Shaping a nanobody against Cmr5

The target is Cmr5, a CRISPR type III-B/RAMP module-associated protein from Acidilobus: MSYEVLGGIIDVLISHINSLERSEKRIKDTESPSAIASIMLYKSWKASLLKITAKAKETYEEAKRGNKLAASIDSCALADMVNNVLISSNPEDPVFMELRPVLTYLKDIALASCSPDLQPTIQP

The starting binder is a 116-residue nanobody: QLQLVESGGGLVQAGGSLRLSCTASGSTSEMGWFRQGPGKEREFVAYILLQSGRIYYADSVKGRFTISRDNAKNTLYLQMNSLKSEDTAVYYCAATSANSVSSRVWGKGTRVTVSS

Structure prediction before any mutation:
Amino acid sequence: MSYEVLGGIIDVLISHINSLERSEKRIKDTESPSAIASIMLYKSWKASLLKITAKAKETYEEAKRGNKLAASIDSCALADMVNNVLISSNPEDPVFMELRPVLTYLKDIALASCSPDLQPTIQP
Amino acid sequence: QLQLVESGGGLVQAGGSLRLSCTASGSTSEMGWFRQGPGKEREFVAYILLQSGRIYYADSVKGRFTISRDNAKNTLYLQMNSLKSEDTAVYYCAATSANSVSSRVWGKGTRVTVSS
């Protein structure tokens, strides 16, 4: 089922957050100007991934409770959140290059769970 | 800690209109309306994803209800037109904070009664 896949993706995201924390600690000891830029980049990605992970966990929990409409809305919101990160990220960013496959997959499964009854409408 | 205050509920005749408001105490990334009618489970009404501007409506309210937002006031509106007795419910505002990793927050609700 899709919520079991979501659980696996959440574990992968947590692993990436932990890897970013280790990378930040390692580079903090070098005191170069490029280290400052890298630390800022790692902090920014950790914040983004924490936010995405929290939304994914909310979606997972609503699905587990059987709250189908709430889970569908959460899936739509999750897909939008992840898509915004995907389209706004620098394609040459090495952190983005590593994260892009899992973020793309997450967006796709979230869109698949976004209910047709909740299709976006733009009304004048 | 994000707080939501709803207003605008009341008694209205079928075919009439009503406008609900929900003011958030801080920045939000998502806001929306749910409702719970007598003896029913809480159901989705309308929702906005504030970064993209995408808006979702339940099929039962499409074409009659319009969601909108005043970003300067952190206020979400629900314009309800062509009201039916089936729209009688307590309407709850819901939102997610833009600034924290937190769950959806709910208001206390505002009562809407549609008489025939």
């Amino acid at each position: 089922m899709s919520y079991e896949v979501l659980g696996g993706i959440i574990d992968v995201l947590i692993s990436h957050i932990n890897s970013l924390e280790r990378s930040e600690k390692r580079i903090k000891d070098t005191e170069s100007p490029s280290a400052i830029a890298s630390i800022m980049l790692y902090k920014s990605w950790k914040a983004s991934l924490l936010k995405i992970t929290a939304k994914a966990k909310e979606t997972y929990e609503e699905a587990k409770r059987g709250n189908k409409l709430a889970a569908s809305i959460d899936s739509c919101a999750l897909a939008d959140m992840v898509n915004n990160v995907l389209i706004s990220s620098n394609p040459e960013d090495p952190v983005f290059m590593e994260l892009r496959p899992v973020l793309t997959y997450l967006k796709d499964i979230a869109l698949a769970s976004c209910s047709p009854d909740l299709q976006p409408t733009i009304q004048p | 800690q994000l707080q939501l205050v709803e207003s605008g509920g009341g008694l209205v005749q079928a075919g009439g209109s009503l406008r609900l408001s929900c003011t958030a105490s801080g920045s939000t990334s998502e806001m929306g309306w749910f409702r719970q009618g007598p003896g029913k489970e809480r159901e989705f009404v309308a929702y906005i994803l504030l970064q993209s501007g995408r808006i979702y409506y339940a099929d039962s309210v499409k074409g009659r209800f319009t969601i909108s937002r005043d970003n300067a006031k952190n206020t979400l509106y629900l314009q309800m037109n062509s009201l039916k007795s089936e729209d009688t419910a307590v309407y709850y505002c819901a939102a997610t904070s833009a600034n924290s990793v937190s769950s959806r927050v709910w208001g206390k609700g505002t009562r809407v009664t549609v008489s025939s």

The site on Cmr5 combines helical residues from Leu50 to Glu58 and Leu69 to Asn84 with a loop spanning Cys114 to Thr121. Numbering is sequential along each chain, with no antibody scheme. All structures and binding effects here are computed, and none has been tested experimentally.

Each step makes one or two substitutions in the parent, the best nanobody so far. The first parent cannot be placed reliably on the target.

Do Y47F and Y56M together tend to improve or spoil binding?

Result: They are predicted to spoil it. Both binder tyrosines lose their hydroxyl, and position 56 also loses its ring. Neither parent nor variant docks convincingly, so contacts cannot say why.

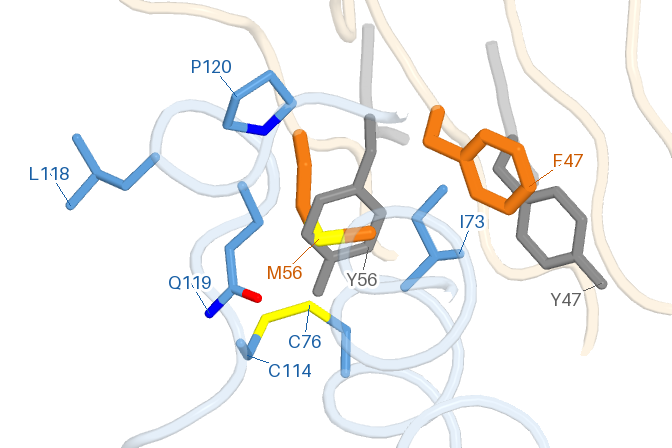
Y47F and Y56M near target Ile73, Cys76 and Leu118, with old side chains gray, new ones orange and target residues blue. These views use one predicted model apiece and draw its polar contacts as dashes; a bond that most other predictions lack is treated as absent in the text.

Is Y47A harmful or helpful?

Result: Harmful, by prediction. Trimming the binder's tyrosine to alanine removes potential packing surface, but no dependable pose confirms that explanation.

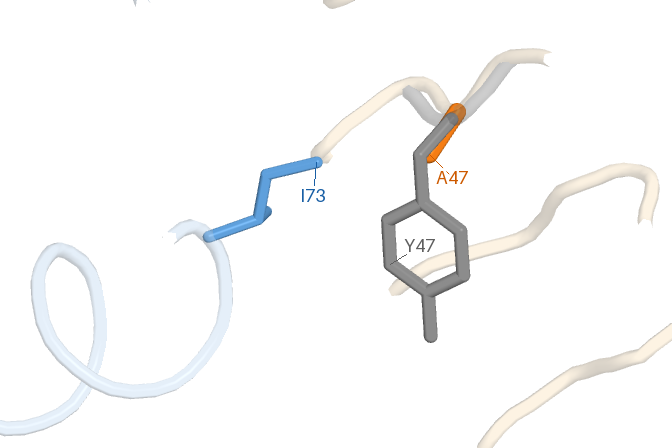
Y47A beside target Ile73.

If S52N were made, would binding suffer?

Result: Yes, it is expected to suffer. A small hydroxyl gives way to a larger amide. Placement remains uncertain, leaving the cause open, and the starting sequence is still the parent.

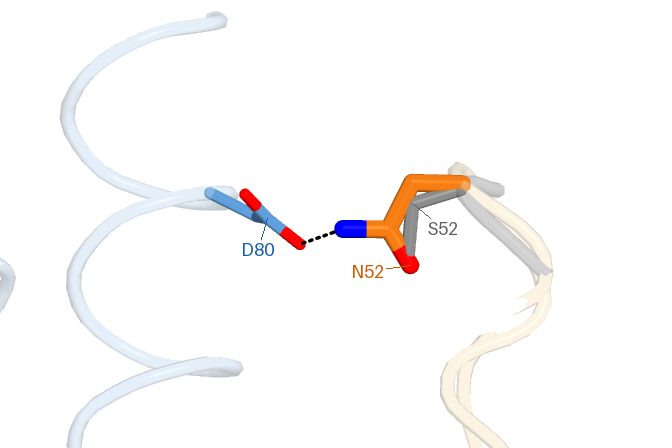
S52N beside target Asp80.

True or false: N99S with V101A strengthens binding.

Result: True, predicted binding improves, and this becomes the parent. The nanobody now has a credible pose, with its Ala101 against target Leu50 and Lys51 and its Ser99 just grazing Lys51. Both substitutions shrink side chains in the third binding loop, perhaps letting it approach the helix, though this step cannot divide the credit.

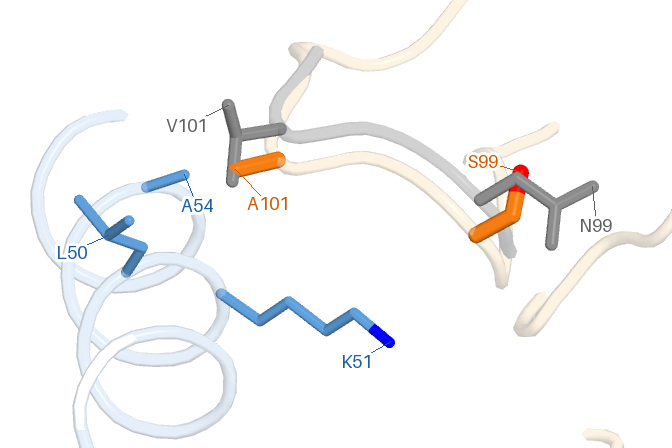
N99S and V101A with target Leu50, Lys51 and Ala54.

Can E30G with I55T be regarded as beneficial?

Result: No, the pair is predicted to be very detrimental. In the parent, binder Glu30 forms a salt bridge with target Lys55, while binder Ile55 makes a backbone hydrogen bond to target Thr121 and leans on Gln123. The variant has no reliable pose. Losing the charge, the hydrophobic bulk or both could be responsible.

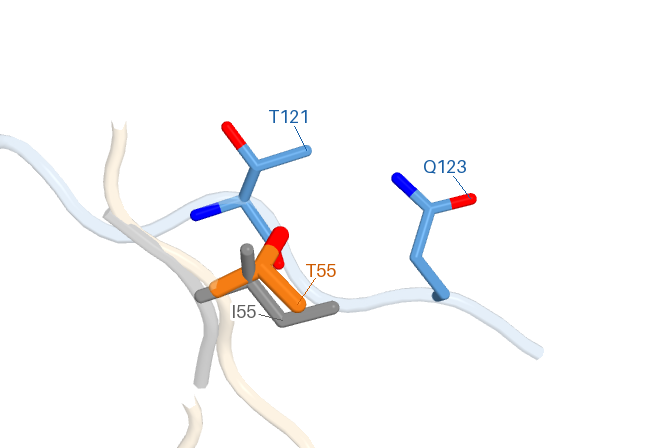
I55T with target Thr121 and Gln123.

What is the expected affinity change for A101V?

Result: A decrease. Restoring valine while keeping binder Ser99 makes the placement uncertain again, which shows that Ala101 matters in its own right. A lone methyl group probably fits against target Leu50 and Lys51 better than a branched side chain.

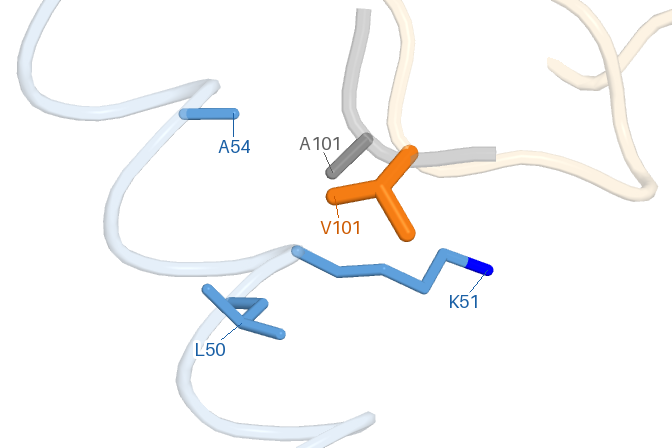
A101V with target Leu50, Lys51 and Ala54.

Does S99Y tend to improve or spoil binding?

Result: It tends to spoil modeled binding. Binder Ser99 only brushes target Lys51, and tyrosine leaves no trustworthy pose. A light contact need not mean there is room for a ring.

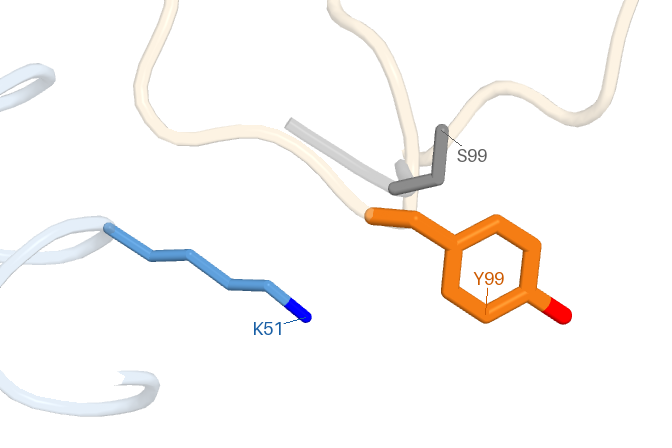
S99Y beside target Lys51.

Is T96F with S102T harmful or helpful?

Result: Very harmful, according to the prediction. Binder Thr96 and Ser102 make only glancing contact with target Lys55 and Ala54, respectively, and the variant no longer docks clearly. Both replacements are larger, so either might crowd the helix.

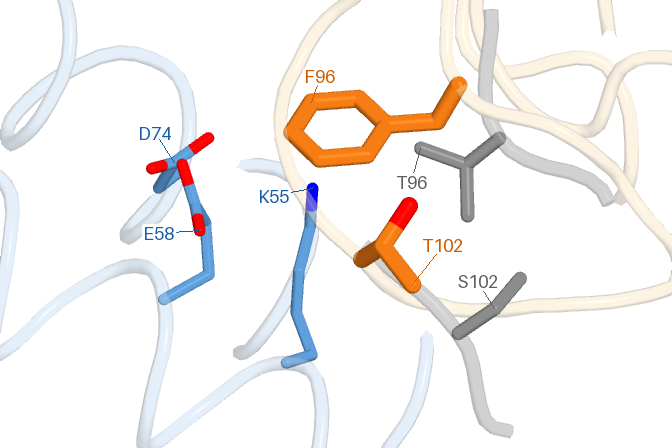
T96F and S102T with target Lys55, Glu58 and Asp74.

If R54K were made, would binding suffer?

Result: No, predicted binding actually improves, and Lys54 joins the parent. The binder keeps its salt bridge to target Asp80, while its packing moves from target Ile122 to Pro120. The slimmer lysine may suit this loop better while supplying the same charge.

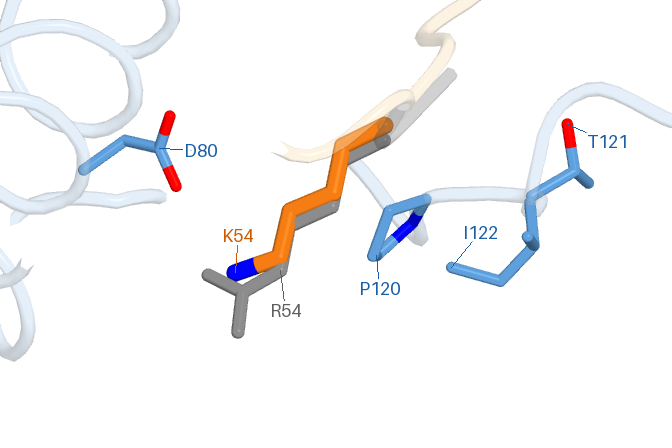
R54K with target Asp80, Pro120 and Ile122.

True or false: I55L with S102R strengthens binding.

Result: False; computed binding gets much weaker. In the parent, Ile55 pairs its backbone with target Thr121, and Ser102 skims target Ala54. The variant cannot be placed with confidence. Altered branching at 55 could disturb the pairing, or arginine could be too large and positive near the target's lysines.

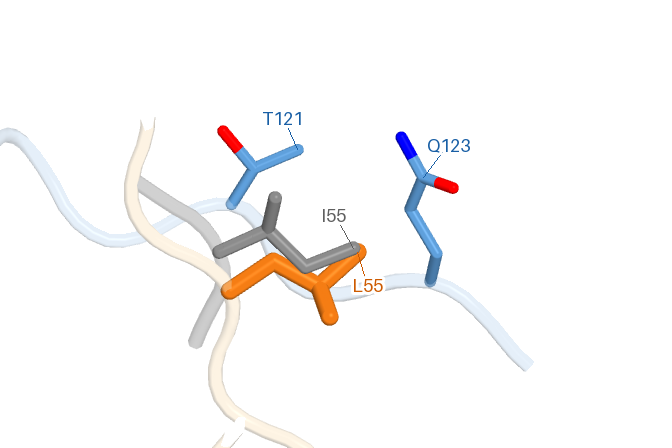
I55L with target Thr121 and Gln123.

Can E30V with A101Q be regarded as beneficial?

Result: No, it is strongly detrimental in the model, and the pose becomes uncertain. Valine cannot replace binder Glu30's salt bridge to target Lys55, and glutamine adds bulk where alanine meets target Leu50 and Lys51. Either could explain the loss.

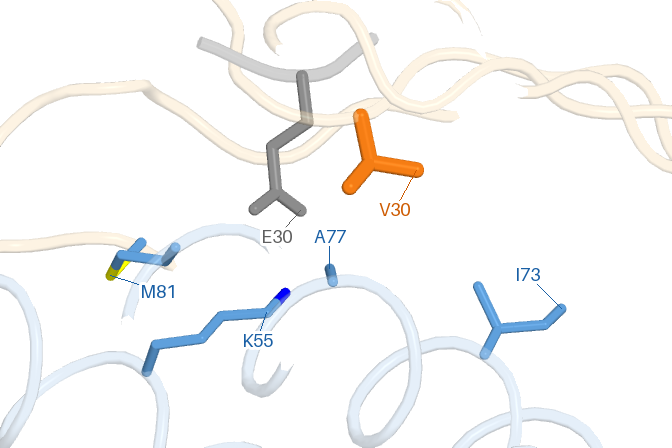
E30V with target Lys55, Ile73, Ala77 and Met81.

What is the expected affinity change for Y47F alone?

Result: A large decrease. Binder Tyr47 rests on target Ile73, and removing just its hydroxyl leaves no dependable pose. That contact does not explain the drop, since phenylalanine keeps the ring.

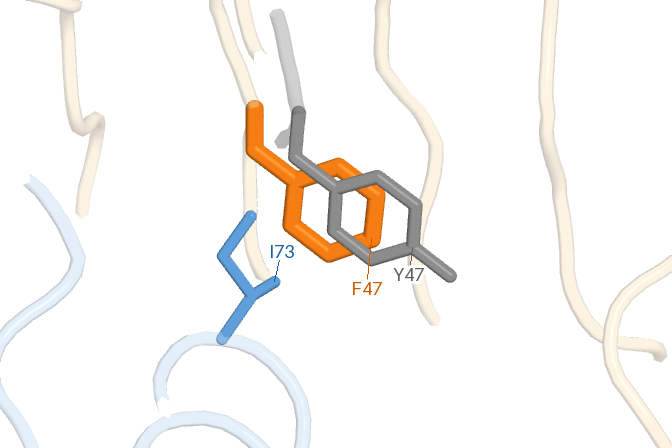
Y47F beside target Ile73.

Does Q51Y tend to improve or spoil binding?

Result: It greatly improves predicted binding and is carried forward. Binder Gln51, in the second binding loop, touches and hydrogen-bonds to target Asn84. Tyr51 instead lies across target Asp80, Met81 and Asn84, with a backbone hydrogen bond to Asp80.

Other binder residues gain too: Leu49 meets target Cys76, Ser52 makes a backbone hydrogen bond with target Asp80, and Tyr57 reaches target Thr121. The broad ring seems to cover more of the helix and help seat its neighbors.

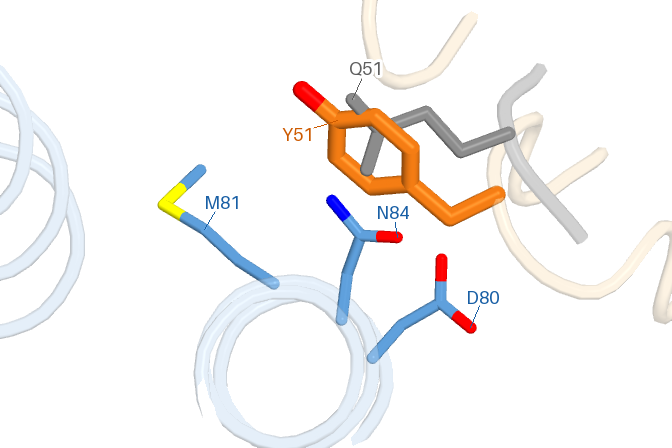
Q51Y with target Asp80, Met81 and Asn84.

Is Y56L harmful or helpful?

Result: Severely harmful, as modeled. Binder Tyr56 spans target Cys76 on the helix and Cys114, Leu118, Gln119 and Pro120 on the loop. Leucine retains only Cys76. The pose shifts, binder Phe44 loses target Leu118, and binder Ile55 and Tyr57 lose their hydrogen bond and packing with target Thr121. The ring appears to anchor the nanobody where helix and loop meet.

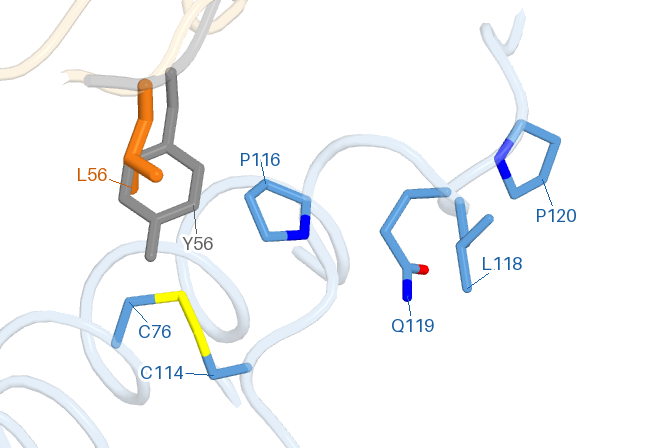
Y56L with target Cys76, Cys114, Leu118, Gln119 and Pro120.

If A101V were made now, with Tyr51 present, would binding suffer?

Result: Yes, predicted binding suffers. This time valine stays against target Leu50 and Lys51, but binder Tyr57 loses touch with target Thr121. Extra bulk on one side of the interface may loosen the other.

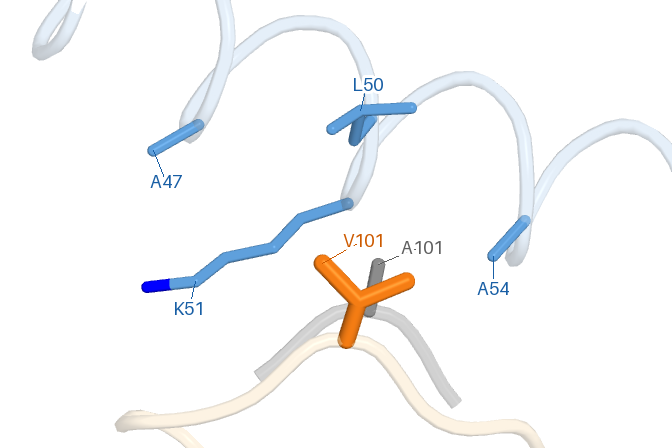
A101V with target Ala47, Leu50, Lys51 and Ala54.

True or false: Y51Q with A101V strengthens binding.

Result: False; modeled binding gets far weaker. Binder Gln51 falls back to contacting target Asn84 alone, while Val101 still meets target Leu50 and Lys51. The nanobody shifts, losing its Leu49 contact with target Cys76, its Ser52 backbone bond with target Asp80 and its Tyr56 contact with target Cys114. The drop exceeds that for A101V alone, again pointing to the value of Tyr51.

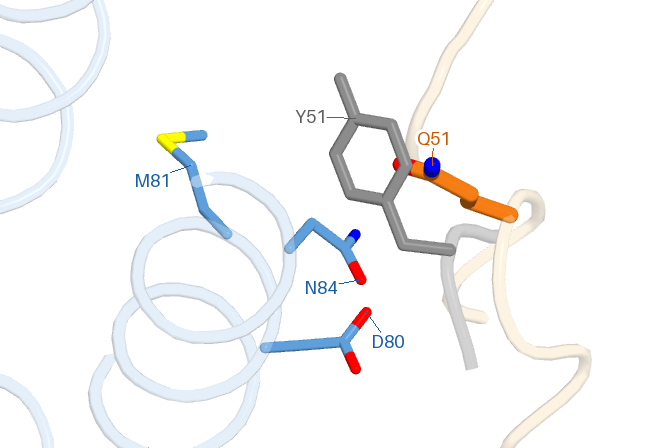
Y51Q with target Asp80, Met81 and Asn84.

Can L49R be regarded as beneficial?

Result: No, it is predicted to be highly detrimental. Binder Leu49 nestles against target Cys76, Ala77 and Asp80, whereas the arginine variant finds no convincing pose. Despite the nearby acid, this spot probably needs compact hydrophobic packing.

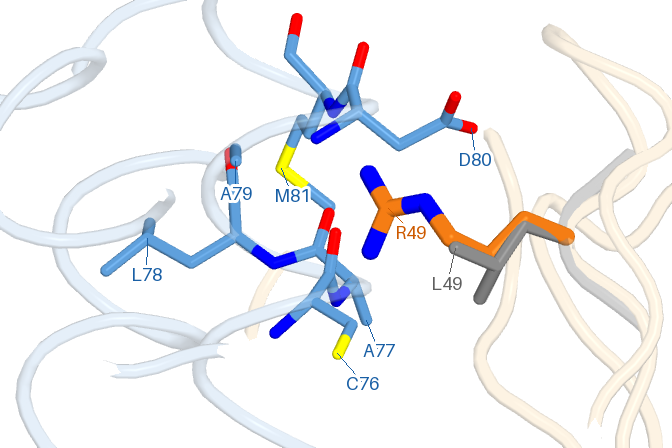
L49R with target Cys76, Ala77 and Asp80.

The best design overall carries Q51Y, R54K, N99S and V101A: QLQLVESGGGLVQAGGSLRLSCTASGSTSEMGWFRQGPGKEREFVAYILLYSGKIYYADSVKGRFTISRDNAKNTLYLQMNSLKSEDTAVYYCAATSASSASSRVWGKGTRVTVSS

It has a confidently modeled interface and is predicted to bind far better than the starting nanobody.

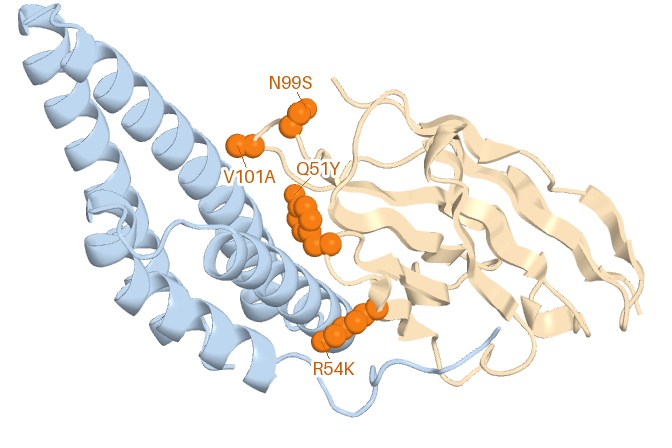
The final complex, with Cmr5 pale blue, the nanobody pale orange and the substituted side chains as orange spheres.

For this target, the predictions favor an aromatic and hydrophobic center. The binder's Tyr51 covers target Asp80, Met81 and Asn84, its Tyr56 links target Cys76 to the loop, and its Leu49 sits on target Cys76 and Ala77. Binder Phe34, Phe44 and Tyr47 gather around target Ile73, with tyrosine preferred over phenylalanine at 47.

Around that center, they favor polar partners and a small residue at binder position 101. Binder Ser52 hydrogen-bonds to target Asp80, and binder Ile55 pairs backbones with target Thr121. Binder Lys54 rests on target Pro120, though its earlier salt bridge is absent from the final model. Salt bridges join binder Glu30 to target Lys55, and binder Arg104 to target Glu58 and Asp74, although each also lies near a like charge and neither is varied alone.

The predictions argue against arginine at binder position 49, giving up the tyrosines at 47, 51 or 56, and adding bulk at 99 or 101, where serine and alanine fare best against the helix around target Lys51.